# A nanobody at the surface of a cyclophilin-like protein

The starting design is a 125-residue nanobody that rests its three binding loops against its target, a cyclophilin TM1367-like domain-containing protein.

The target, possibly one domain of the full protein: MVKKIKIITKATGAVEAEITWEKNPKTAEAVWRALPIEAHAATWGDEIYFPIPVKVGEENPQETVELGDLGYWPPGNSFCIFFGPTPVSRGDEIRPASPVNVFGKVVGDPRVFKKVKDGDLVRIERAE

The starting nanobody: QVQLVESGGGLVQAGGSLRLSCAASGRLFRYFTMGWFRQAPGKEREFVAAIRYNDDSTYYADSVKGRFTISRDNAKNTVYLQMNSLKPEDTAVYYCAAALGGKVGVRRASYIFYWGQGTQVTVSS

In silico complex, binder last:
């Protein structure tokens, strides 16, 4: 099951993404039910993240992710958007601070999120 | 798992000085923005100071600016808070804190992922 969302910031405009239930269905369901979400982005290398009103544990977590992945990071109850290497990445890998539940993906080029600055407002909305 | 252990709290007269230390476990210390929060009785935790992981930029609450200095020693996995010209209103439990990212994340308690147990600072008149 796949459902469309919009990730909206001043710097990027509306960016299409998808929530997918395949890898982490409990995480995907919890994030979907919590929409809409509004928060202030925090930057960490080529990742932005922000806490959300979702409390789930590790489900099927990954130590590394792919370009454009949306992940849930249990230690911070955070929605994460990955668009390149983080400070703990080795080589070209994209490595979260600790394993994340991947629950979606940015449609198109996720590197537009390099424009987002620390503190920028981020809004996540259902698109269906 | 990361653990943060504060030390250096105690009783001090107004106008005095105190130095807090926070020892961190784990090899990822230098990749974290480190900070201090404090909580007075009946109040919410409030931001005090932070030092950024990548360039050691420092940030202070207005109430402590000019009096407090944050620093870090990555070789010892330790962050410090030098507190000068202490006032009775500085009386609080001081918590070491760790965040992943920039200044917004470290200023807000909801963005802090690792907390110490706290150390009591009491400033007498």
């Amino acid at each position: 099951m796949v459902k469309k969302i919009k990730i909206i910031t001043k710097a990027t405009g509306a960016v299409e993404a998808e929530i997918t239930w395949e890898k982490n269905p409990k995480t995907a369901e919890a994030v979907w039910r919590a929409l809409p979400i509004e928060a202030h982005a925090a930057t960490w290398g080529d990742e932005i993240y922000f806490p959300i009103p979702v409390k789930v544990g590790e489900e099927n977590p990954q130590e590394t992710v792919e370009l454009g992945d949306l992940g849930y990071w249990p230690p911070g109850n955070s929605f994460c958007i990955f668009f390149g290497p983080t400070p703990v990445s080795r080589g070209d890998e994209i490595r979260p601070a600790s394993p994340v539940n991947v629950f979606g993906k940015v449609v198109g080029d996720p590197r537009v999120f390099k424009k987002v600055k620390d503190g920028d407002l981020v809004r996540i909305e259902r698109a269906e | 798992q990361v653990q943060l252990v504060e030390s250096g709290g105690g009783l001090v007269q107004a106008g005095g000085s105190l130095r807090l230390s926070c020892a961190a476990s784990g090899r990822l210390f230098r990749y974290f923005t480190m900070g201090w929060f404090r909580q007075a009785p009946g109040k919410e935790r409030e931001f005090v100071a932070a030092i950024r992981y990548n360039d050691d930029s420092t940030y202070y609450a207005d109430s402590v600016k000019g009096r407090f200095t944050i620093s870090r020693d990555n070789a010892k996995n330790t962050v410090y808070l030098q507190m000068n010209s202490l006032k009775p209103e500085d009386t609080a439990v001081y918590y070491c804190a760790a965040a992943l990212g920039g200044k917004v994340g470290v200023r807000r308690a909801s963005y802090i992922f690792y907390w110490g147990q706290g150390t009591q600072v009491t400033v007498s008149s």

Numbering runs sequentially along each chain, with no antibody scheme. The nanobody's CDR3 loop lies across the target's strand residues H40, A42, T43 and W44, reaching Y49, P51, W73 and D118 as well. CDR1 and CDR2 each place a tyrosine by the target's W44 and P87.

Structures and outcomes here are all computed, with effects on binding read from how predicted interfaces score. Each mutant is built on, and compared with, the best design so far, called the reference.

## The tyrosine in CDR3 and the edge of CDR1

What happens with Y111H? The binder's Y111 hydrogen-bonds to the backbone of target H40 and lies against A42 and P51. The mutant scores below the reference, and its pose is too uncertain to interpret. Histidine's shorter ring probably cannot span the same contacts.

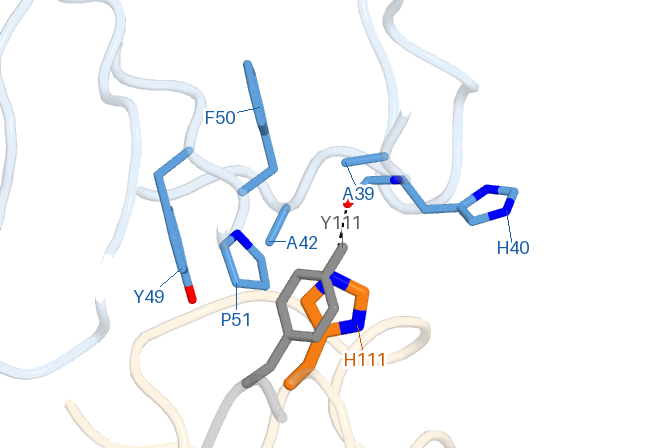
Y111H near target H40, A42 and P51, with the old side chain gray, the new one orange and target residues blue. Each close-up shows one of several predicted models, with close polar atoms joined by dashes; the text goes by what most predictions agree on, which may be fewer bonds.

How does L28Y fare in CDR1, where leucine only grazes the target's V88 and A97? It scores about level with the reference and is not kept. The tyrosine settles against V88, but this contact seems to add little.

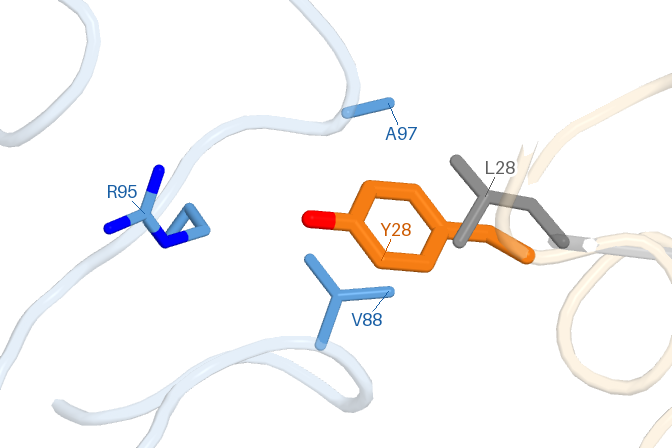
L28Y with target V88, R95 and A97.

And Y111T, which puts threonine in place of the ring touching target H40, A42 and P51? This one scores far below the reference, with no reliable placement of the binder. Threonine has a hydroxyl too, so the likely losses are tyrosine's reach and broad aromatic face.

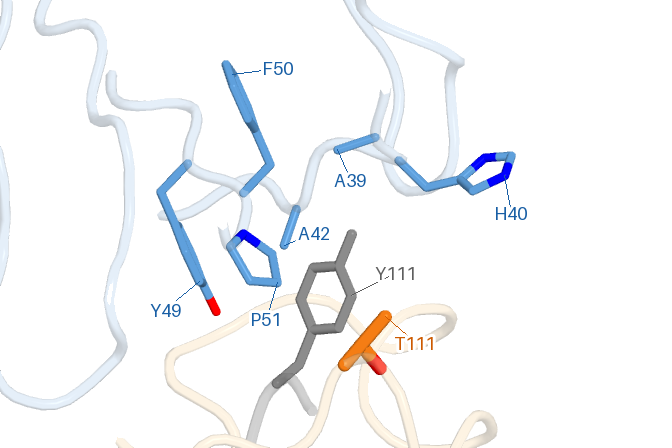
Y111T with target H40, A42 and P51.

## CDR3 along the target's strands

What does a methyl group do in G101A, where glycine lightly brushes target T43, W44 and Y49? The score falls below the reference, and the prediction settles on no clear pose. The loop may pass too close for a side chain, or need backbone angles that favor glycine.

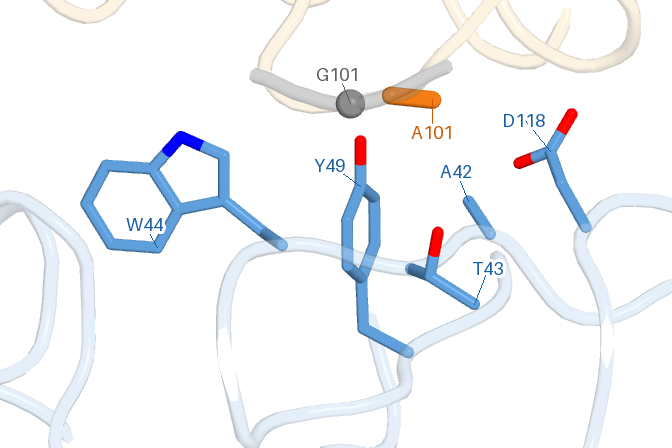
G101A with target T43, W44 and Y49.

How about R108Y, replacing an arginine that leans on the target's H40? The score is essentially unchanged, and arginine stays. The tyrosine finds no consistent partner on the target, which suggests the original contact contributes little in this design.

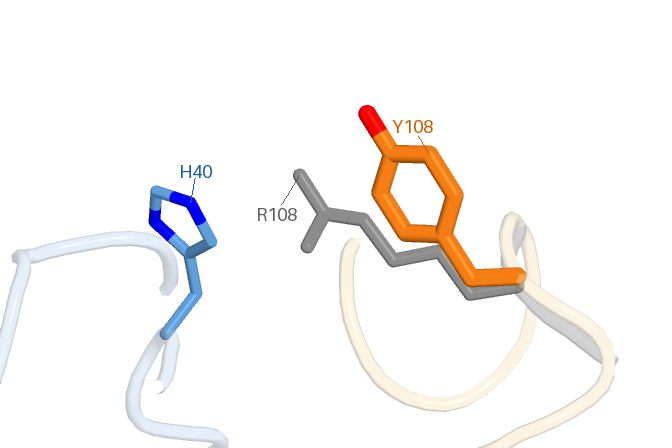
R108Y with target H40.

What comes of V104T? The binder's valine sits against target D118 and G119, and its backbone hydrogen-bonds to D118. The mutant scores on a par with the reference, so valine remains. Threonine keeps the backbone bond and the G119 contact, and adds hydrogen bonds to D118 and the G119 backbone. It has valine's branched shape, and its new bonds may only repay the cost of taking a hydroxyl out of water.

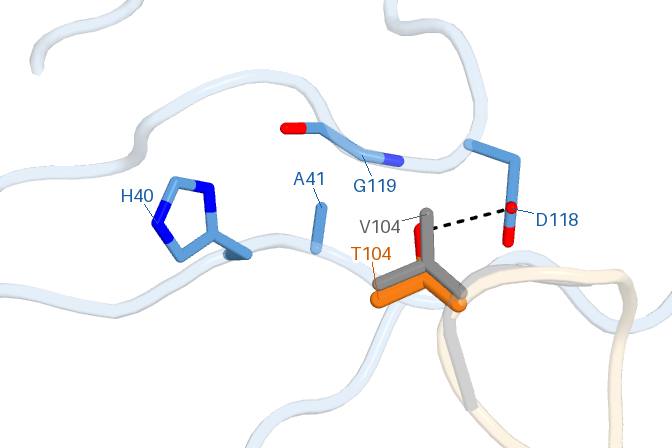
V104T with target D118 and G119.

## Beside the target's prolines

What follows from Y53L in CDR2, where tyrosine rests against target W44 and P87? It scores below the reference and yields no dependable pose. Leucine is hydrophobic, but a flat aromatic ring is probably a better partner for tryptophan and proline.

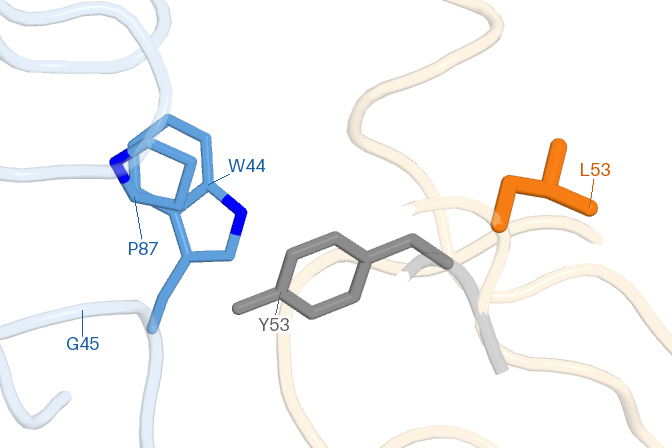
Y53L with target W44, G45 and P87.

Does charge matter in S110D, at a CDR3 serine that just skims target P51? The score hardly moves, and the replacement is not carried forward. Aspartate is just as loosely engaged with P51. Elsewhere, binder L28 gains contact with target A97, while binder R108 loses its hold on target H40. The position seems peripheral enough to tolerate a charge.

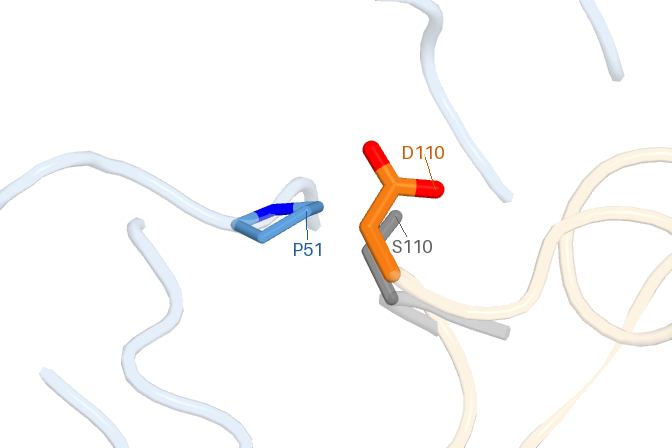
S110D with target P51.

## CDR3 between the target's aromatics and D118

What is the effect of G102R, at a glycine that shares a main-chain hydrogen bond with target T43? The mutant lands far below the reference, and its binding arrangement is unresolved. Backbone pairing brings two chains close together, likely leaving no room for arginine.

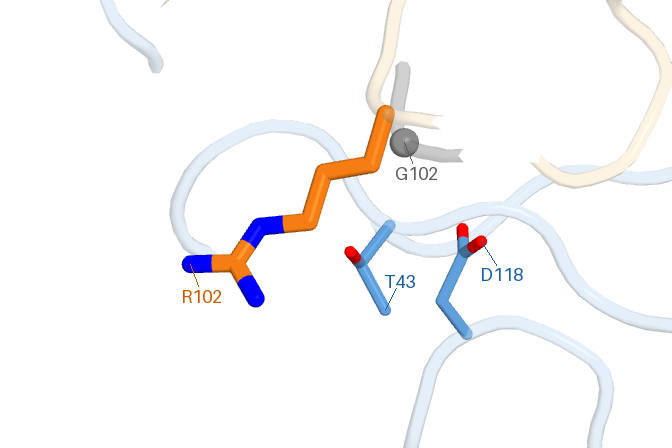
G102R with target T43 and D118.

How does the isomer swap L100I go, with leucine nestled among target W44, Y49, W73 and A97? It scores below the reference, without a trustworthy pose. Isoleucine branches nearer the backbone, so this aromatic patch appears to select for shape as well as hydrophobicity.

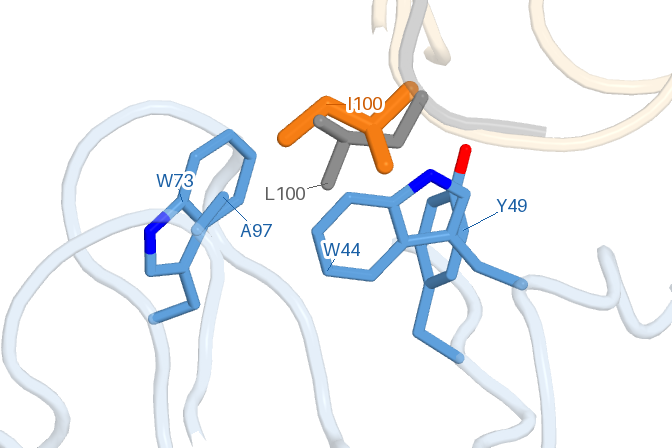
L100I with target W44, Y49, W73 and A97.

What about K103G, which removes the side chain from a lysine whose backbone hydrogen-bonds to target D118? This mutant scores above the reference and takes its place. Glycine keeps the backbone bond, and the binder's R52 in CDR2 gains a hydrogen bond to target T43. Lysine showed no salt bridge to D118, so it may have had little to offer, while glycine may let the loop settle more comfortably.

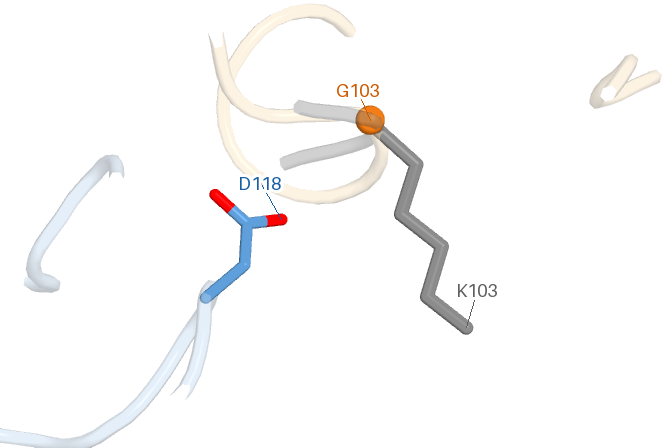
K103G with target D118.

With K103G carried forward, what does V104L do? Valine now touches target G119 and retains its backbone bond to D118. The result is a score below the new reference, with the binder's position left in doubt. Leucine is longer and lacks the early branch shared by valine and threonine, and either difference could spoil the fit.

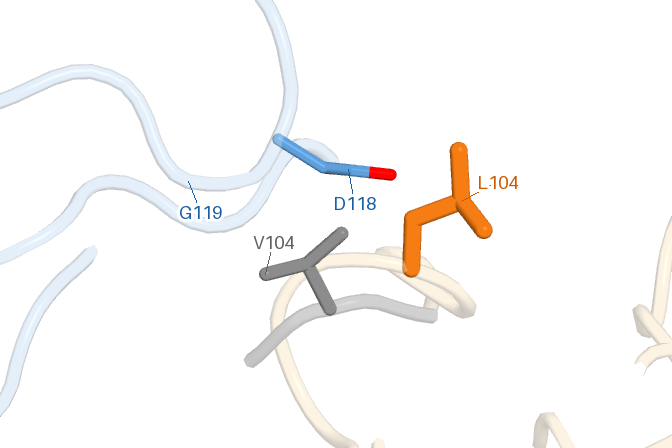
V104L with target D118 and G119.

## CDR2 and the neighboring stretch of CDR3

How does Y53L play out in this background, where tyrosine hydrogen-bonds to the backbone of target G45 as well as touching W44 and P87? Again it scores below the reference. Leucine makes no lasting target contact, and binder R52 loses its bond to target T43, although binder L28 picks up target A97. The tyrosine may help seat the rest of CDR2.

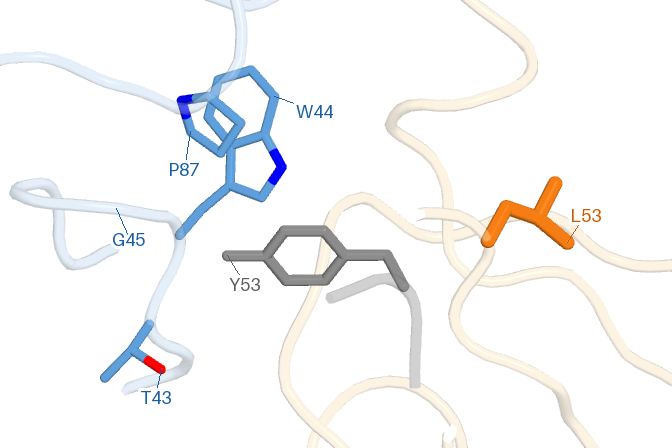
Y53L with target T43, W44, G45 and P87.

What happens with G101P, now that this glycine's backbone hydrogen-bonds to target Y49? The score drops far below the reference, and no convincing pose emerges. Proline restricts the backbone, adds bulk and removes the amide hydrogen. Together with the alanine result, this suggests the position needs glycine's small size or flexibility.

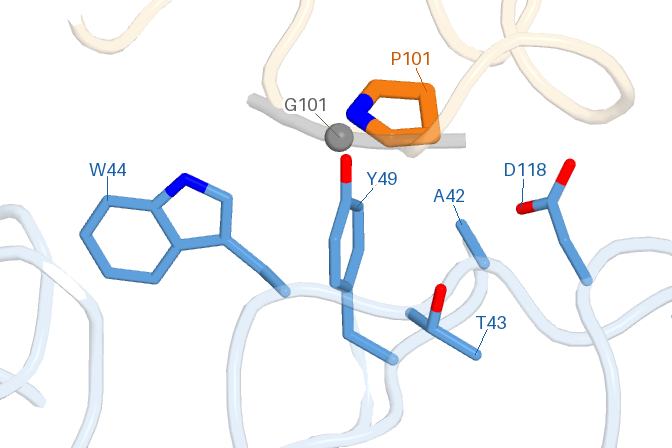
G101P with target T43, W44 and Y49.

Where does V104S come out, trading the valine beside target D118 and G119 for a small polar residue? It scores below the reference. Serine keeps the backbone bond to D118 and adds hydrogen bonds to that side chain and to the backbones of both residues. Binder F113 gains contact with target Y49 and G76, but binder G101 loses its bond to Y49. Since threonine made similar bonds without penalty in the earlier background, the missing branch is the likely problem.

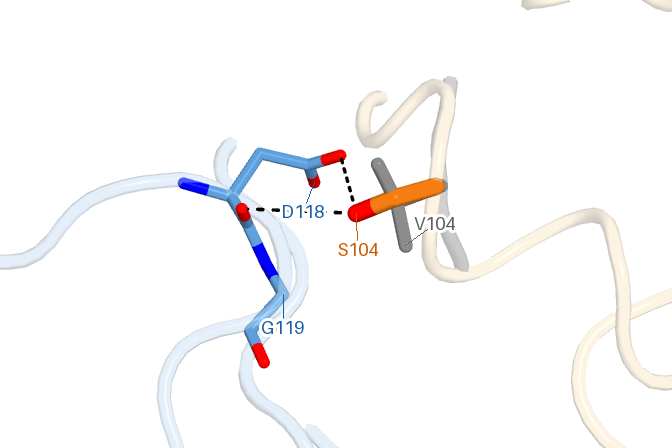
V104S with target D118 and G119.

And Y53H, which sets a different ring where tyrosine meets target W44, G45 and P87? The mutant scores far below the reference and cannot be placed with confidence. Smaller and more polar, histidine probably offers neither tyrosine's reach nor the hydrophobic surface that leucine retains.

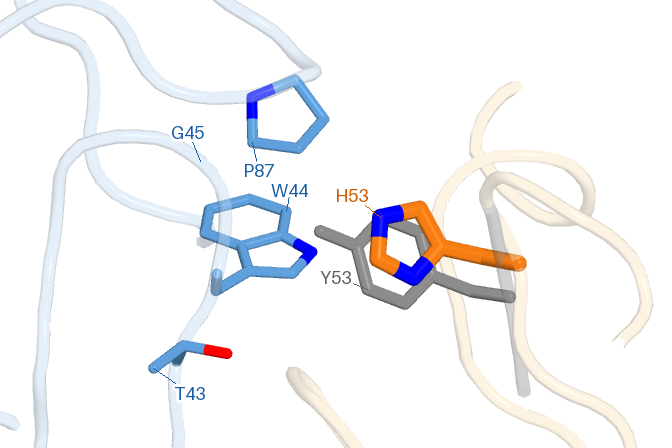
Y53H with target W44, G45 and P87.

## Small CDR3 residues near the target's Y49 and D118

What does added bulk do in A99Y, where alanine has only glancing contact with target Y49? It scores below the reference. The tyrosine engages Y49 no more than alanine did. Binder F113 gains target Y49 and G76, but binder L100 and G101 lose their respective packing and hydrogen bond with Y49, and binder Y111 comes away from target A42. The large ring appears to displace its neighbors.

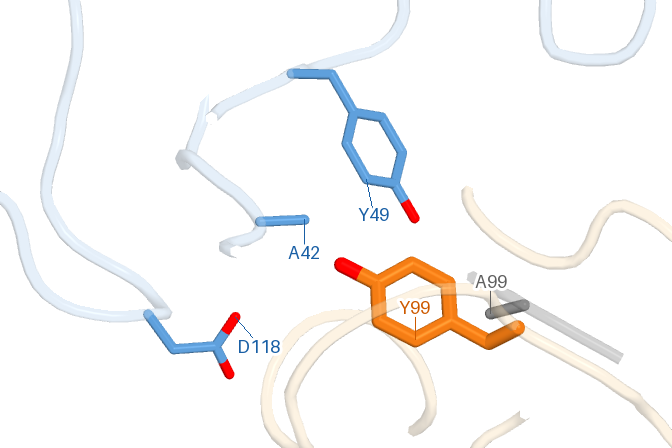
A99Y with target A42, Y49 and D118.

How does G105A fare, at a glycine that only just reaches target D118? It scores far above the reference and becomes the new one. Alanine tucks against target A42 and forms a backbone hydrogen bond to D118, while binder R108 gains a hydrogen bond to target H40. The methyl group plausibly fills a small gap and steadies the loop in a shape suited to these bonds.

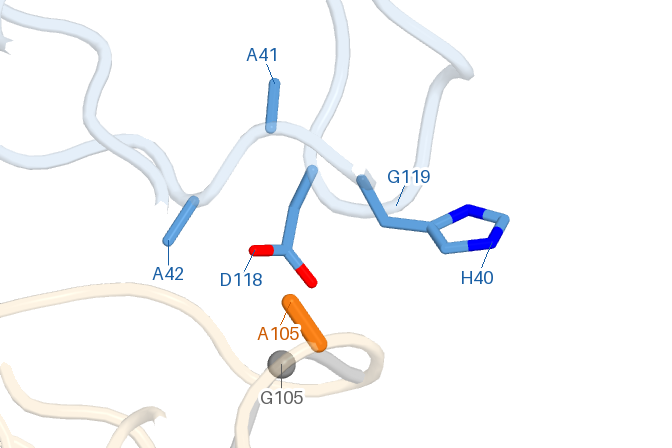
G105A with target H40, A42 and D118.

## The interface as a whole

The best design is K103G+G105A. It scores far above the starting nanobody, and its interface is predicted with moderate confidence.

Its sequence: QVQLVESGGGLVQAGGSLRLSCAASGRLFRYFTMGWFRQAPGKEREFVAAIRYNDDSTYYADSVKGRFTISRDNAKNTVYLQMNSLKPEDTAVYYCAAALGGGVAVRRASYIFYWGQGTQVTVSS

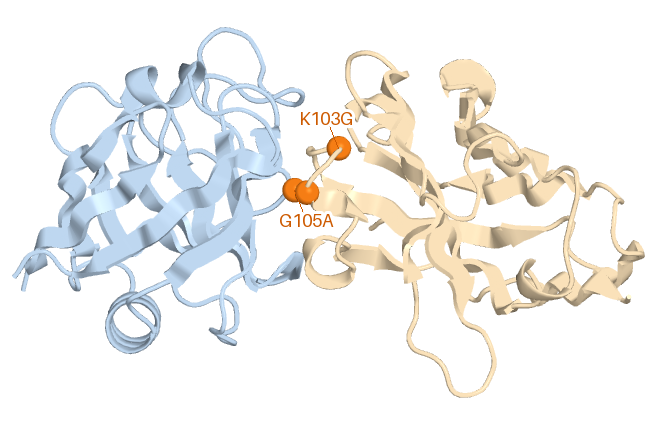
The whole final complex, with the target pale blue, the binder pale orange and side chains that differ from the start as orange spheres.

The predictions favor a binder with three well-shaped hydrophobic anchors. Tyrosine at 53 covers the target's W44 and P87, leucine at 100 fits among W44, Y49, W73 and A97, and tyrosine at 111 lies against A42, F50 and P51. Both tyrosines also hydrogen-bond to the target's backbone.

Between the CDR3 anchors, the modelled interface relies on the binder's main chain. Glycines at 101, 102 and 103 bond to target Y49, T43 and D118, respectively. Binder position 104 suits a compact branched residue, valine or probably threonine, and 105 suits alanine, with both backbones bonding to target D118. Binder positions 28, 108 and 110 look more forgiving, though each saw only one replacement.

The predictions argue against shrinking either anchor tyrosine, moving the branch at binder position 100 or 104, or adding bulk at 99, 101 or 102. They also caution against giving up shape for extra hydrogen bonds, as serine at 104 does. What they favor is a closely fitting loop whose backbone can reach the target.